# Fitting a nanobody to a knottin-like plant protein

A proline near the target's C terminus lies against three aromatic side chains of the starting nanobody. The target is a knottin scorpion toxin-like domain-containing protein from Caryophyllales.

Target sequence: MKHQVKPFAAIFIMLLLTLASEARMCKRPSQKFRGLCTRDTNCVSVCATEGYANGDCHGLRRRCICSKPCP

Starting nanobody: EVQLVESGGGLVQAGGSLGLSCSASGLTVSSYYMGWYRQAPGKQREFVARIAPDGSTVYADTVKGRFTISRDNAKNTVYLQMNSLKPEDTAVYYCSSWNKSGSAYWGQGTLVTVSS

In silico complex, binder last:
Amino acid sequence: MKHQVKPFAAIFIMLLLTLASEARMCKRPSQKFRGLCTRDTNCVSVCATEGYANGDCHGLRRRCICSKPCP
Amino acid sequence: EVQLVESGGGLVQAGGSLGLSCSASGLTVSSYYMGWYRQAPGKQREFVARIAPDGSTVYADTVKGRFTISRDNAKNTVYLQMNSLKPEDTAVYYCSSWNKSGSAYWGQGTLVTVSS
């Protein structure tokens, strides 16, 4: 039986399936934040109401950018 | 290599409490943003709570006052204490980690079922 000859390969594959899945960060400008983003903490609070885990003030235009791990 | 292992899921009556754990290896929980997300059948995965490296916490409005995220750096573990549970809290709960460099990870999930 070919599968009996390779039990360690099957175990290794199963162990890899228990590892954390790598993800990308998903980012978008906040849709609810108004005005210039001067404090990251204000941005974080607004982004949380949009379902995002974090927020940062970004760029010369001082935009609030929301971020979360992509599912 | 990173592992995030959730535990503590189960069946609980509405109004009850349940504590979830996320044990990490391959990263230090105090150096990462650590968070909880949940996904109900047929719905998008939604943010629940996160704890930043500096210890500050953020919660979704739907769980504020009922859920508490915390961590134990010595055990390299993050917790979600869920109180006053409602049937709409029924979901698979996922531990997640990320840092400012853009590294991000998901655990396998643990099922929480809240019966009426």
């Amino acid at each position: 039986m070919k599968h009996q000859v390779k039990p360690f390969a099957a175990i290794f594959i199963m162990l890899l399936l228990t590892l954390a899945s790598e993800a990308r960060m998903c980012k978008r400008p906040s849709q609810k934040f108004r005005g210039l983003c001067t404090r990251d903490t204000n941005c974080v609070s607004v982004c949380a109401t949009e379902g995002y885990a974090n927020g940062d003030c970004h760029g010369l235009r001082r935009r609030c950018i929301c971020s979360k791990p992509c599912p | 290599e990173v592992q995030l292992v959730e535990s503590g899921g189960g069946l609980v009556q509405a109004g009850g409490s349940l504590g979830l754990s996320c044990s990490a290896s391959g990263l230090t929980v105090s150096s990462y943003y650590m968070g909880w997300y949940r996904q109900a059948p047929g719905k998008q995965r939604e943010f629940v709570a996160r704890i930043a490296p500096d210890g500050s916490t953020v919660y979704a409005d739907t769980v504020k006052g009922r859920f508490t995220i915390s961590r134990d750096n010595a055990k390299n573990t993050v917790y979600l204490q869920m109180n006053s549970l409602k049937p709409e809290d029924t979901a698979v709960y996922y531990c997640s980690s990320w840092n400012k460099s853009g590294s991000a990870y998901w655990g396998q999930g643990t099922l929480v079922t809240v019966s009426s």

However plausible they look, all structures and binding outcomes here are computed predictions, not measurements. Numbering runs sequentially along each chain, with no antibody scheme.

The proline is target P69, and its binder partners are Y37, W98 and W106. Nearby, binder V2, A104 and W106 form backbone hydrogen bonds with target A20, A23 and S21, respectively. Each trial makes substitutions in the best binder so far, called the template, and is compared with it.

## The surface around target A53 and P69

What happens when R50Y in CDR2 is combined with W98D in CDR3? The pair scores far below the template. Binder R50 normally hydrogen-bonds to target N54 and the A53 backbone, while binder W98 covers target M25, A53 and P69. The variant cannot be placed reliably. Losing arginine's bonds or putting a charge on a nonpolar patch could each be responsible.

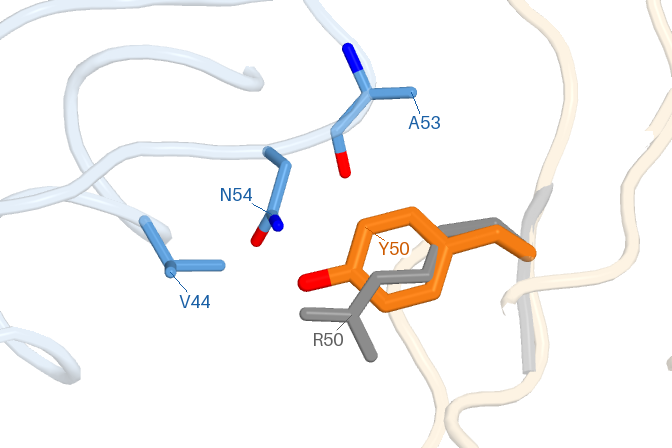
R50Y laid onto the template's pose near target V44, A53 and N54, with the old side chain gray, the new one orange and target residues blue. Only one of the repeated predictions is pictured each time, with dashes for its possible hydrogen bonds; a bond that most other predictions lack is treated as absent in the text.

How does CDR3 respond to W98L with A104G? This variant also scores far below the template, and its binding position is uncertain. Leucine offers less surface than tryptophan. Glycine removes the methyl group from a residue lying against target A23 and M25, and may loosen the backbone pairing with A23.

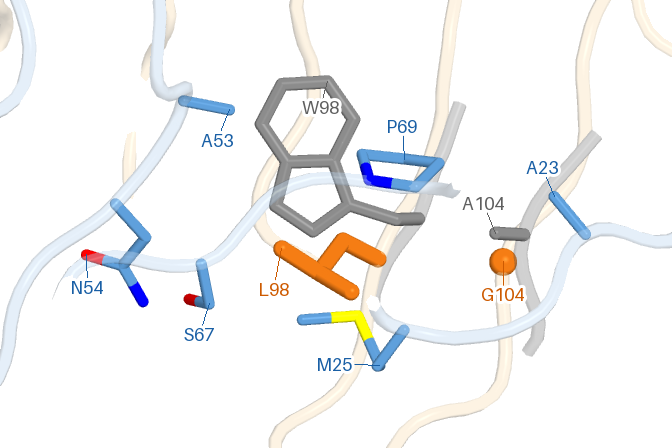
W98L and A104G with target A23, M25, A53 and P69.

What about W98M with N99L? Together they score above the template, and both are carried forward. Binder M98 keeps tryptophan's partners and adds target N54 and K68, perhaps because a flexible chain follows this surface more closely. Binder L99 only grazes target M25, where asparagine has no steady contact. Binder K100 gains a backbone hydrogen bond to target K27 and contact with D56, and binder A104 reaches target P69, although binder V58 leaves target V44. This trial alone cannot divide the credit.

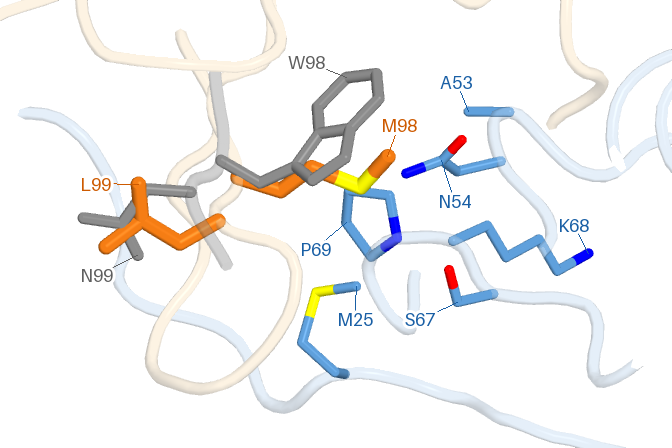
W98M and N99L with target M25, N54, K68 and P69.

What does R50G do on its own? It scores far below the template. Glycine has no side chain to lie against target A53 or donate hydrogen bonds to that residue and N54, and no dependable pose emerges. Arginine's long, polar reach therefore appears to anchor the binder.

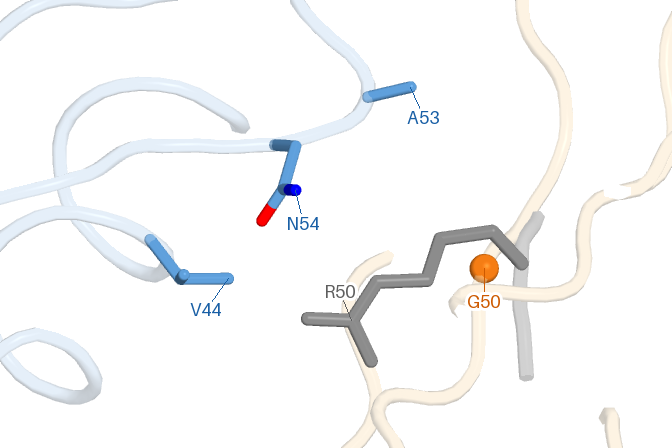
R50G with target V44, A53 and N54.

How does S96T, at the base of CDR3, compare? It scores about level with the template and is not kept. Threonine's extra methyl group turns a glancing contact with target P69 into packing, and binder Y37 gains hydrogen bonds to the target backbone at G51 and A53. Binder M98 and A104 lose packing against target K68 and A23, respectively, which may offset those gains.

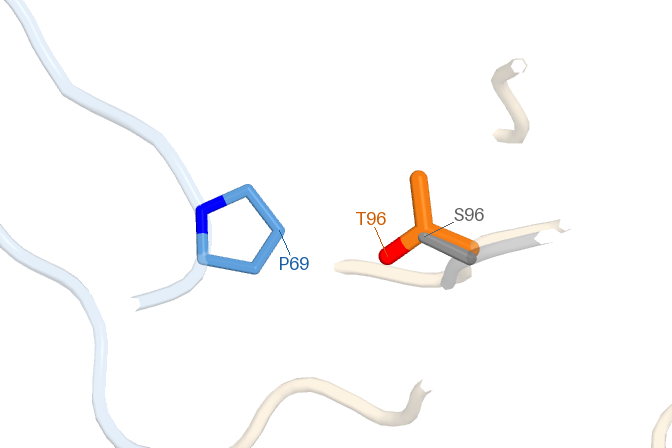
S96T beside target P69.

## CDR3 along the target's strands

Where do K100Y and G102Y leave the design? They put it far below the template, with no trustworthy placement. Tyrosine cannot reproduce the salt bridge between binder K100 and target D56. Binder G102 only skims target M25, but a ring in place of glycine could restrict the loop's turn. Either change might account for the drop.

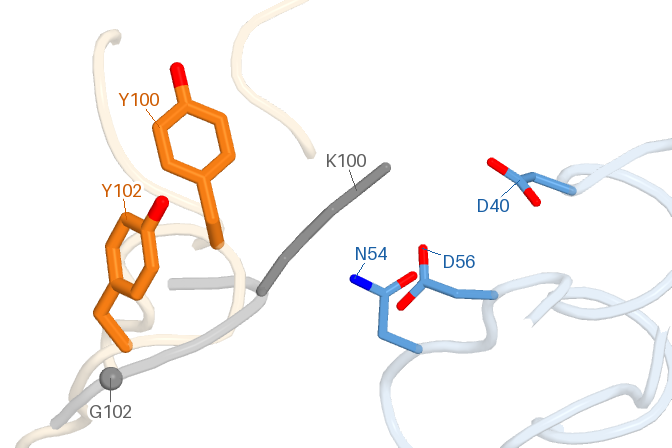
K100Y and G102Y with target D40, N54 and D56.

What is the effect of S103T? It scores above the template and is carried forward. Serine makes only faint contact with target E22 and A23, whereas threonine rests against E22. The added methyl group probably supplies that packing, and a beta-branched residue may also favor an extended backbone beside the target strand.

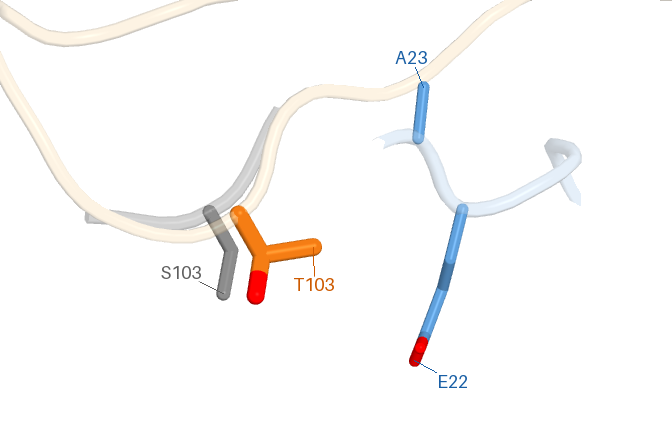
S103T beside target E22 and A23.

How do S97N and T103R fare together? The combination scores far below the template. Binder S97 scarcely reaches target P69, while binder T103 lies against target E22. Arginine might seem a natural partner for that glutamate, but the variant has no reliable pose to support a salt bridge. Lost threonine packing or a disturbed loop base could be the cause.

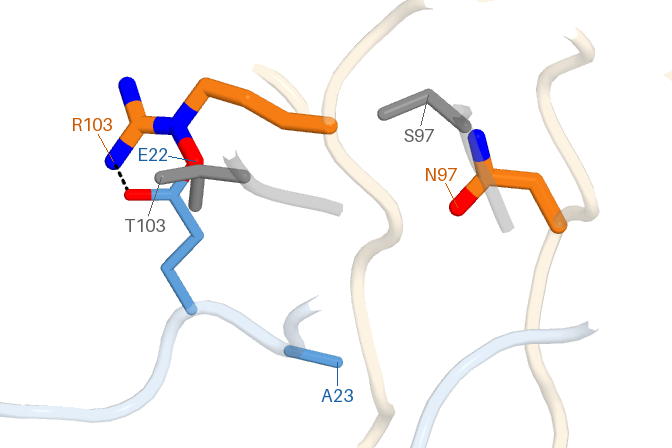
T103R and S97N with target E22 and A23.

What follows from M98R with Y105N? The design falls far below the template, and its orientation on the target is unresolved. Arginine brings charge to methionine's largely nonpolar site around target M25, A53 and P69. Asparagine removes the ring lying against target A20 and E22. Both are plausible costs.

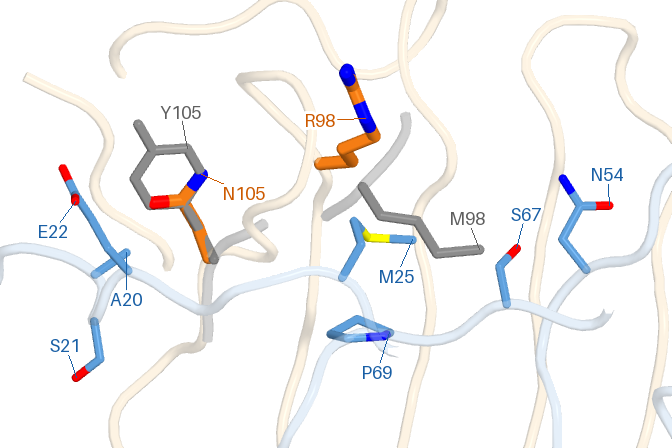
M98R and Y105N laid onto the template's pose near target A20, E22, M25 and P69.

## The base of CDR3 and the neighboring loops

What does a phenyl ring do in the substitution S96F? The variant scores above the template and replaces it. Where serine hardly meets target P69, phenylalanine packs against both P69 and A53. Binder M98 gives up target A53, while binder Y37 shifts from target P69 to K68 and hydrogen-bonds to the G51 and A53 backbone. Those bonds also appear with S96T, which brings no gain, so the ring's fuller nonpolar packing is the likelier explanation.

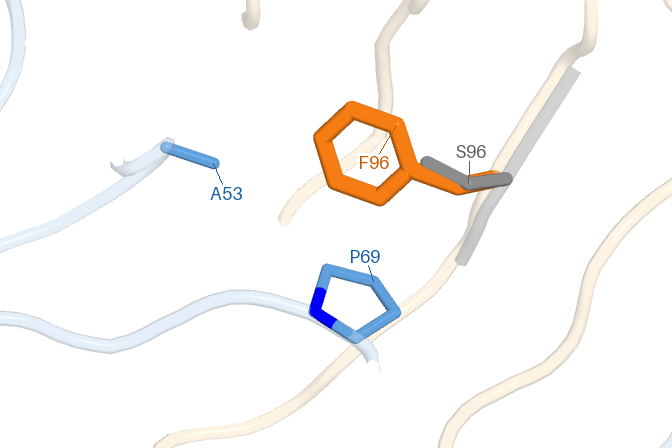
S96F with target A53 and P69.

How does V58K in CDR2 turn out? It scores below the template. Valine touches target V44 in the current template, and lysine keeps that contact while adding a hydrogen bond to target S45. The contacts do not explain the decline, a reminder that an extra hydrogen bond need not improve predicted binding.

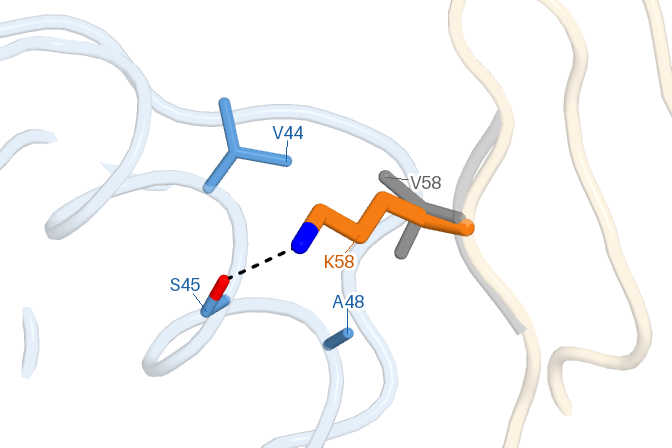
V58K with target V44, S45 and A48.

What if Y33R in CDR1 accompanies F96W? The result scores far below the template and cannot be positioned with confidence. Arginine replaces a ring resting on target N54 and adds positive charge near binder R50. Tryptophan may be too large for phenylalanine's space against target A53 and P69, although the two effects cannot be separated.

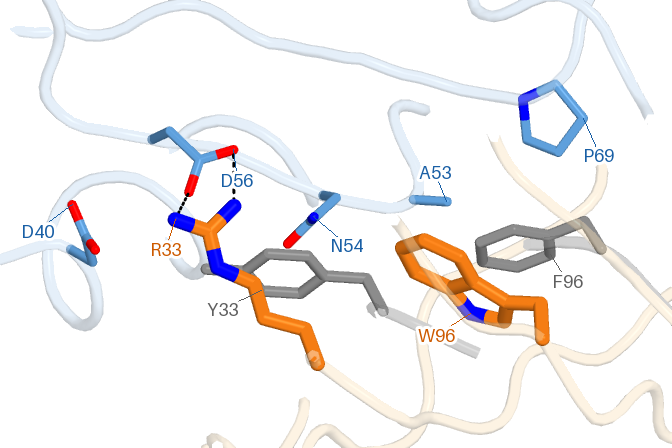
Y33R and F96W with target A53, N54, D56 and P69.

## The loop over target M25

What do L99P and A104R do to the design? They leave it scoring far below the template, with no settled pose. Binder L99 only brushes target M25, but proline would constrain the loop's backbone. Binder A104 pairs with the backbone of target A23 and lies against A23 and P69, where arginine may not fit.

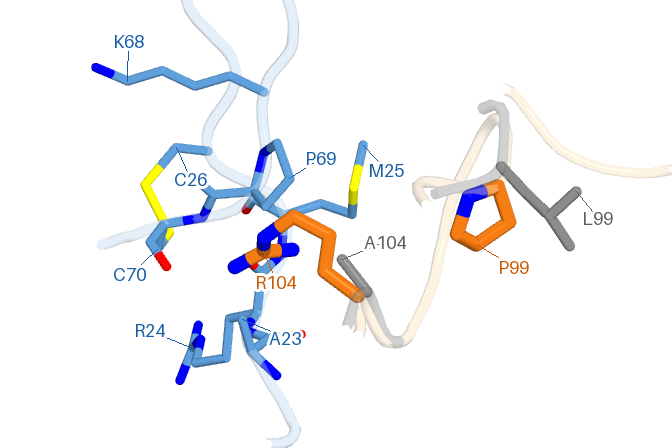
A104R and L99P laid onto the template's pose near target A23, M25 and P69.

How does M98W, restoring the original residue, compare now? Tryptophan scores below methionine. It keeps target M25 but exchanges S67, K68 and P69 for A53 and N54, and binder Y37 loses its hydrogen bonds to the target backbone. The rigid ring may compete for space with binder F96. This single substitution supports methionine in the current template, without settling what N99L contributes.

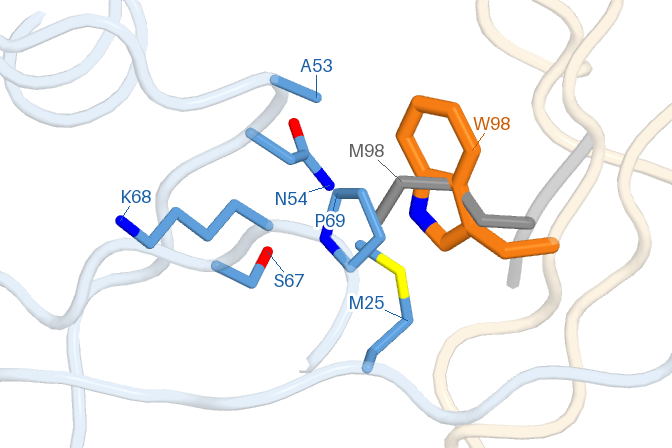
M98W with target M25, A53, N54, S67, K68 and P69.

What comes of pairing Y33V with L99F? The pair scores below the template. The shorter valine nearly loses tyrosine's contact with target N54, and binder R50 stops packing against target A53. Phenylalanine, like leucine, makes little contact with target M25. The thinner packing may matter, but either substitution could carry the cost.

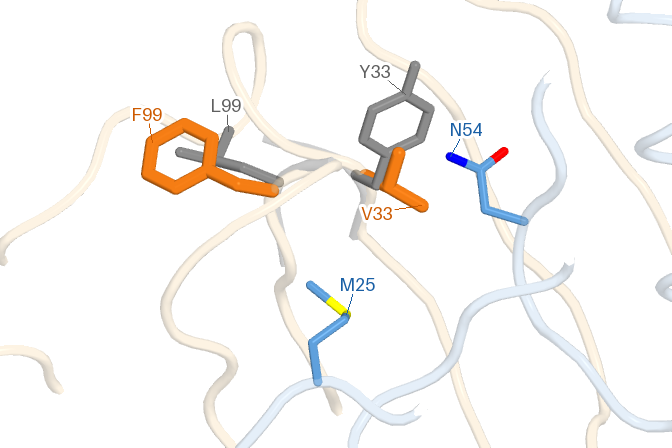
Y33V and L99F with target M25 and N54.

How does the middle of CDR3 take S101P? This substitution scores far below the template. Serine only lightly touches target M25 and K27, and proline makes no lasting contact. Elsewhere, hydrogen bonds vanish between binder K100 and target K27 and between binder R50 and target N54, while binder M98 trades target S67 for A53 and N54. Proline probably reshapes the loop and displaces other contacts.

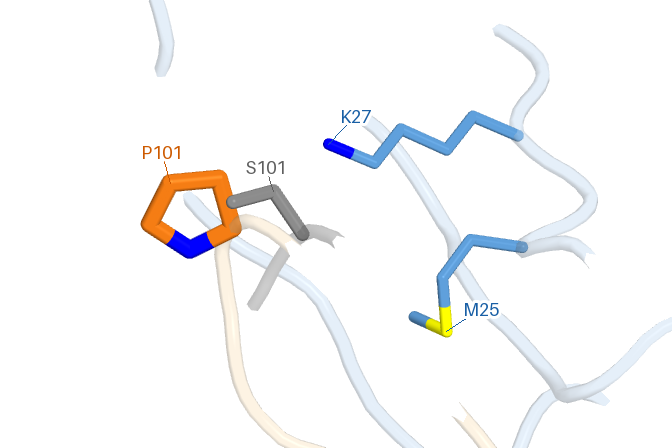
S101P with target M25 and K27.

What does L99F do alone? It scores below the template, so a decline does not require Y33V. Both leucine and phenylalanine merely graze target M25, leaving direct contacts unable to explain the result. Binder M98 again shifts from target S67 toward A53 and N54, which suggests an indirect effect on the loop.

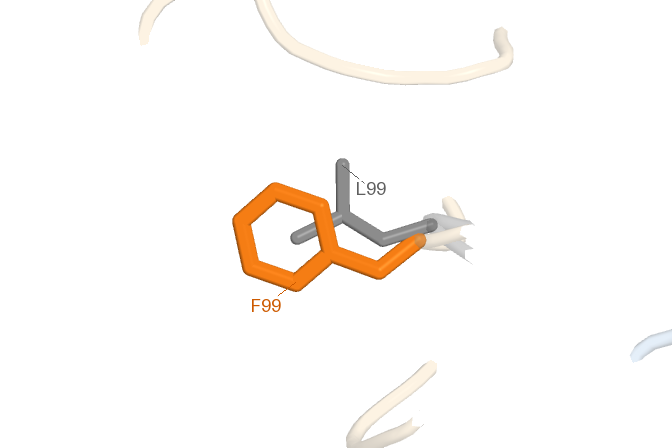
L99F, with no target residue close enough to be drawn.

## The whole interface

The best design carries S96F, W98M, N99L and S103T. It scores far above the starting nanobody, and its interface is predicted with confidence.

Final sequence: EVQLVESGGGLVQAGGSLGLSCSASGLTVSSYYMGWYRQAPGKQREFVARIAPDGSTVYADTVKGRFTISRDNAKNTVYLQMNSLKPEDTAVYYCFSMLKSGTAYWGQGTLVTVSS

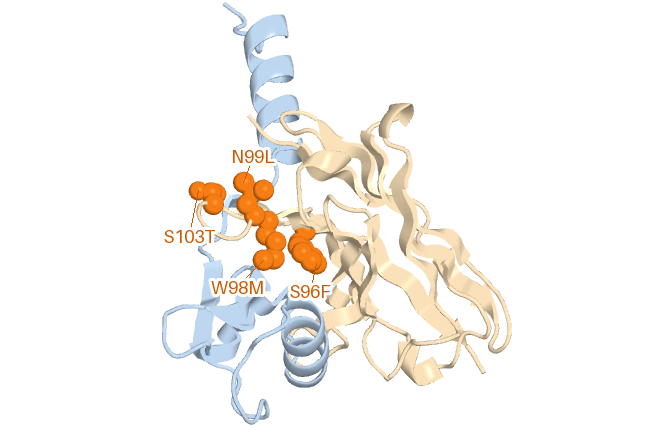
The final complex, with the target pale blue, the binder pale orange and side chains that differ from the start shown as orange spheres.

The predictions favor a fitted nonpolar cover for target M25, A53 and P69, made of phenylalanine at binder position 96 and flexible methionine at 98. Along the target strand, they favor threonine at binder position 103 against target E22, with small binder A104 preserving the backbone pairing. Binder Y105, W106 and the N terminus extend that contact, though none is tested alone.

Around this core, binder R50 has the clearest support as a polar anchor, reaching target A53 and N54. The best design also keeps binder K100 opposite target D56, binder Y33 against target N54, and binder Y37 bonded to the target backbone.

The predictions disfavor glycine at binder position 50, lysine at 58, phenylalanine at 99 and proline at 101. Charge at 98 and bulk at 104 also look risky, although that evidence comes only from paired substitutions. Even loop residues that hardly touch the target deserve care, since they appear to position those that do.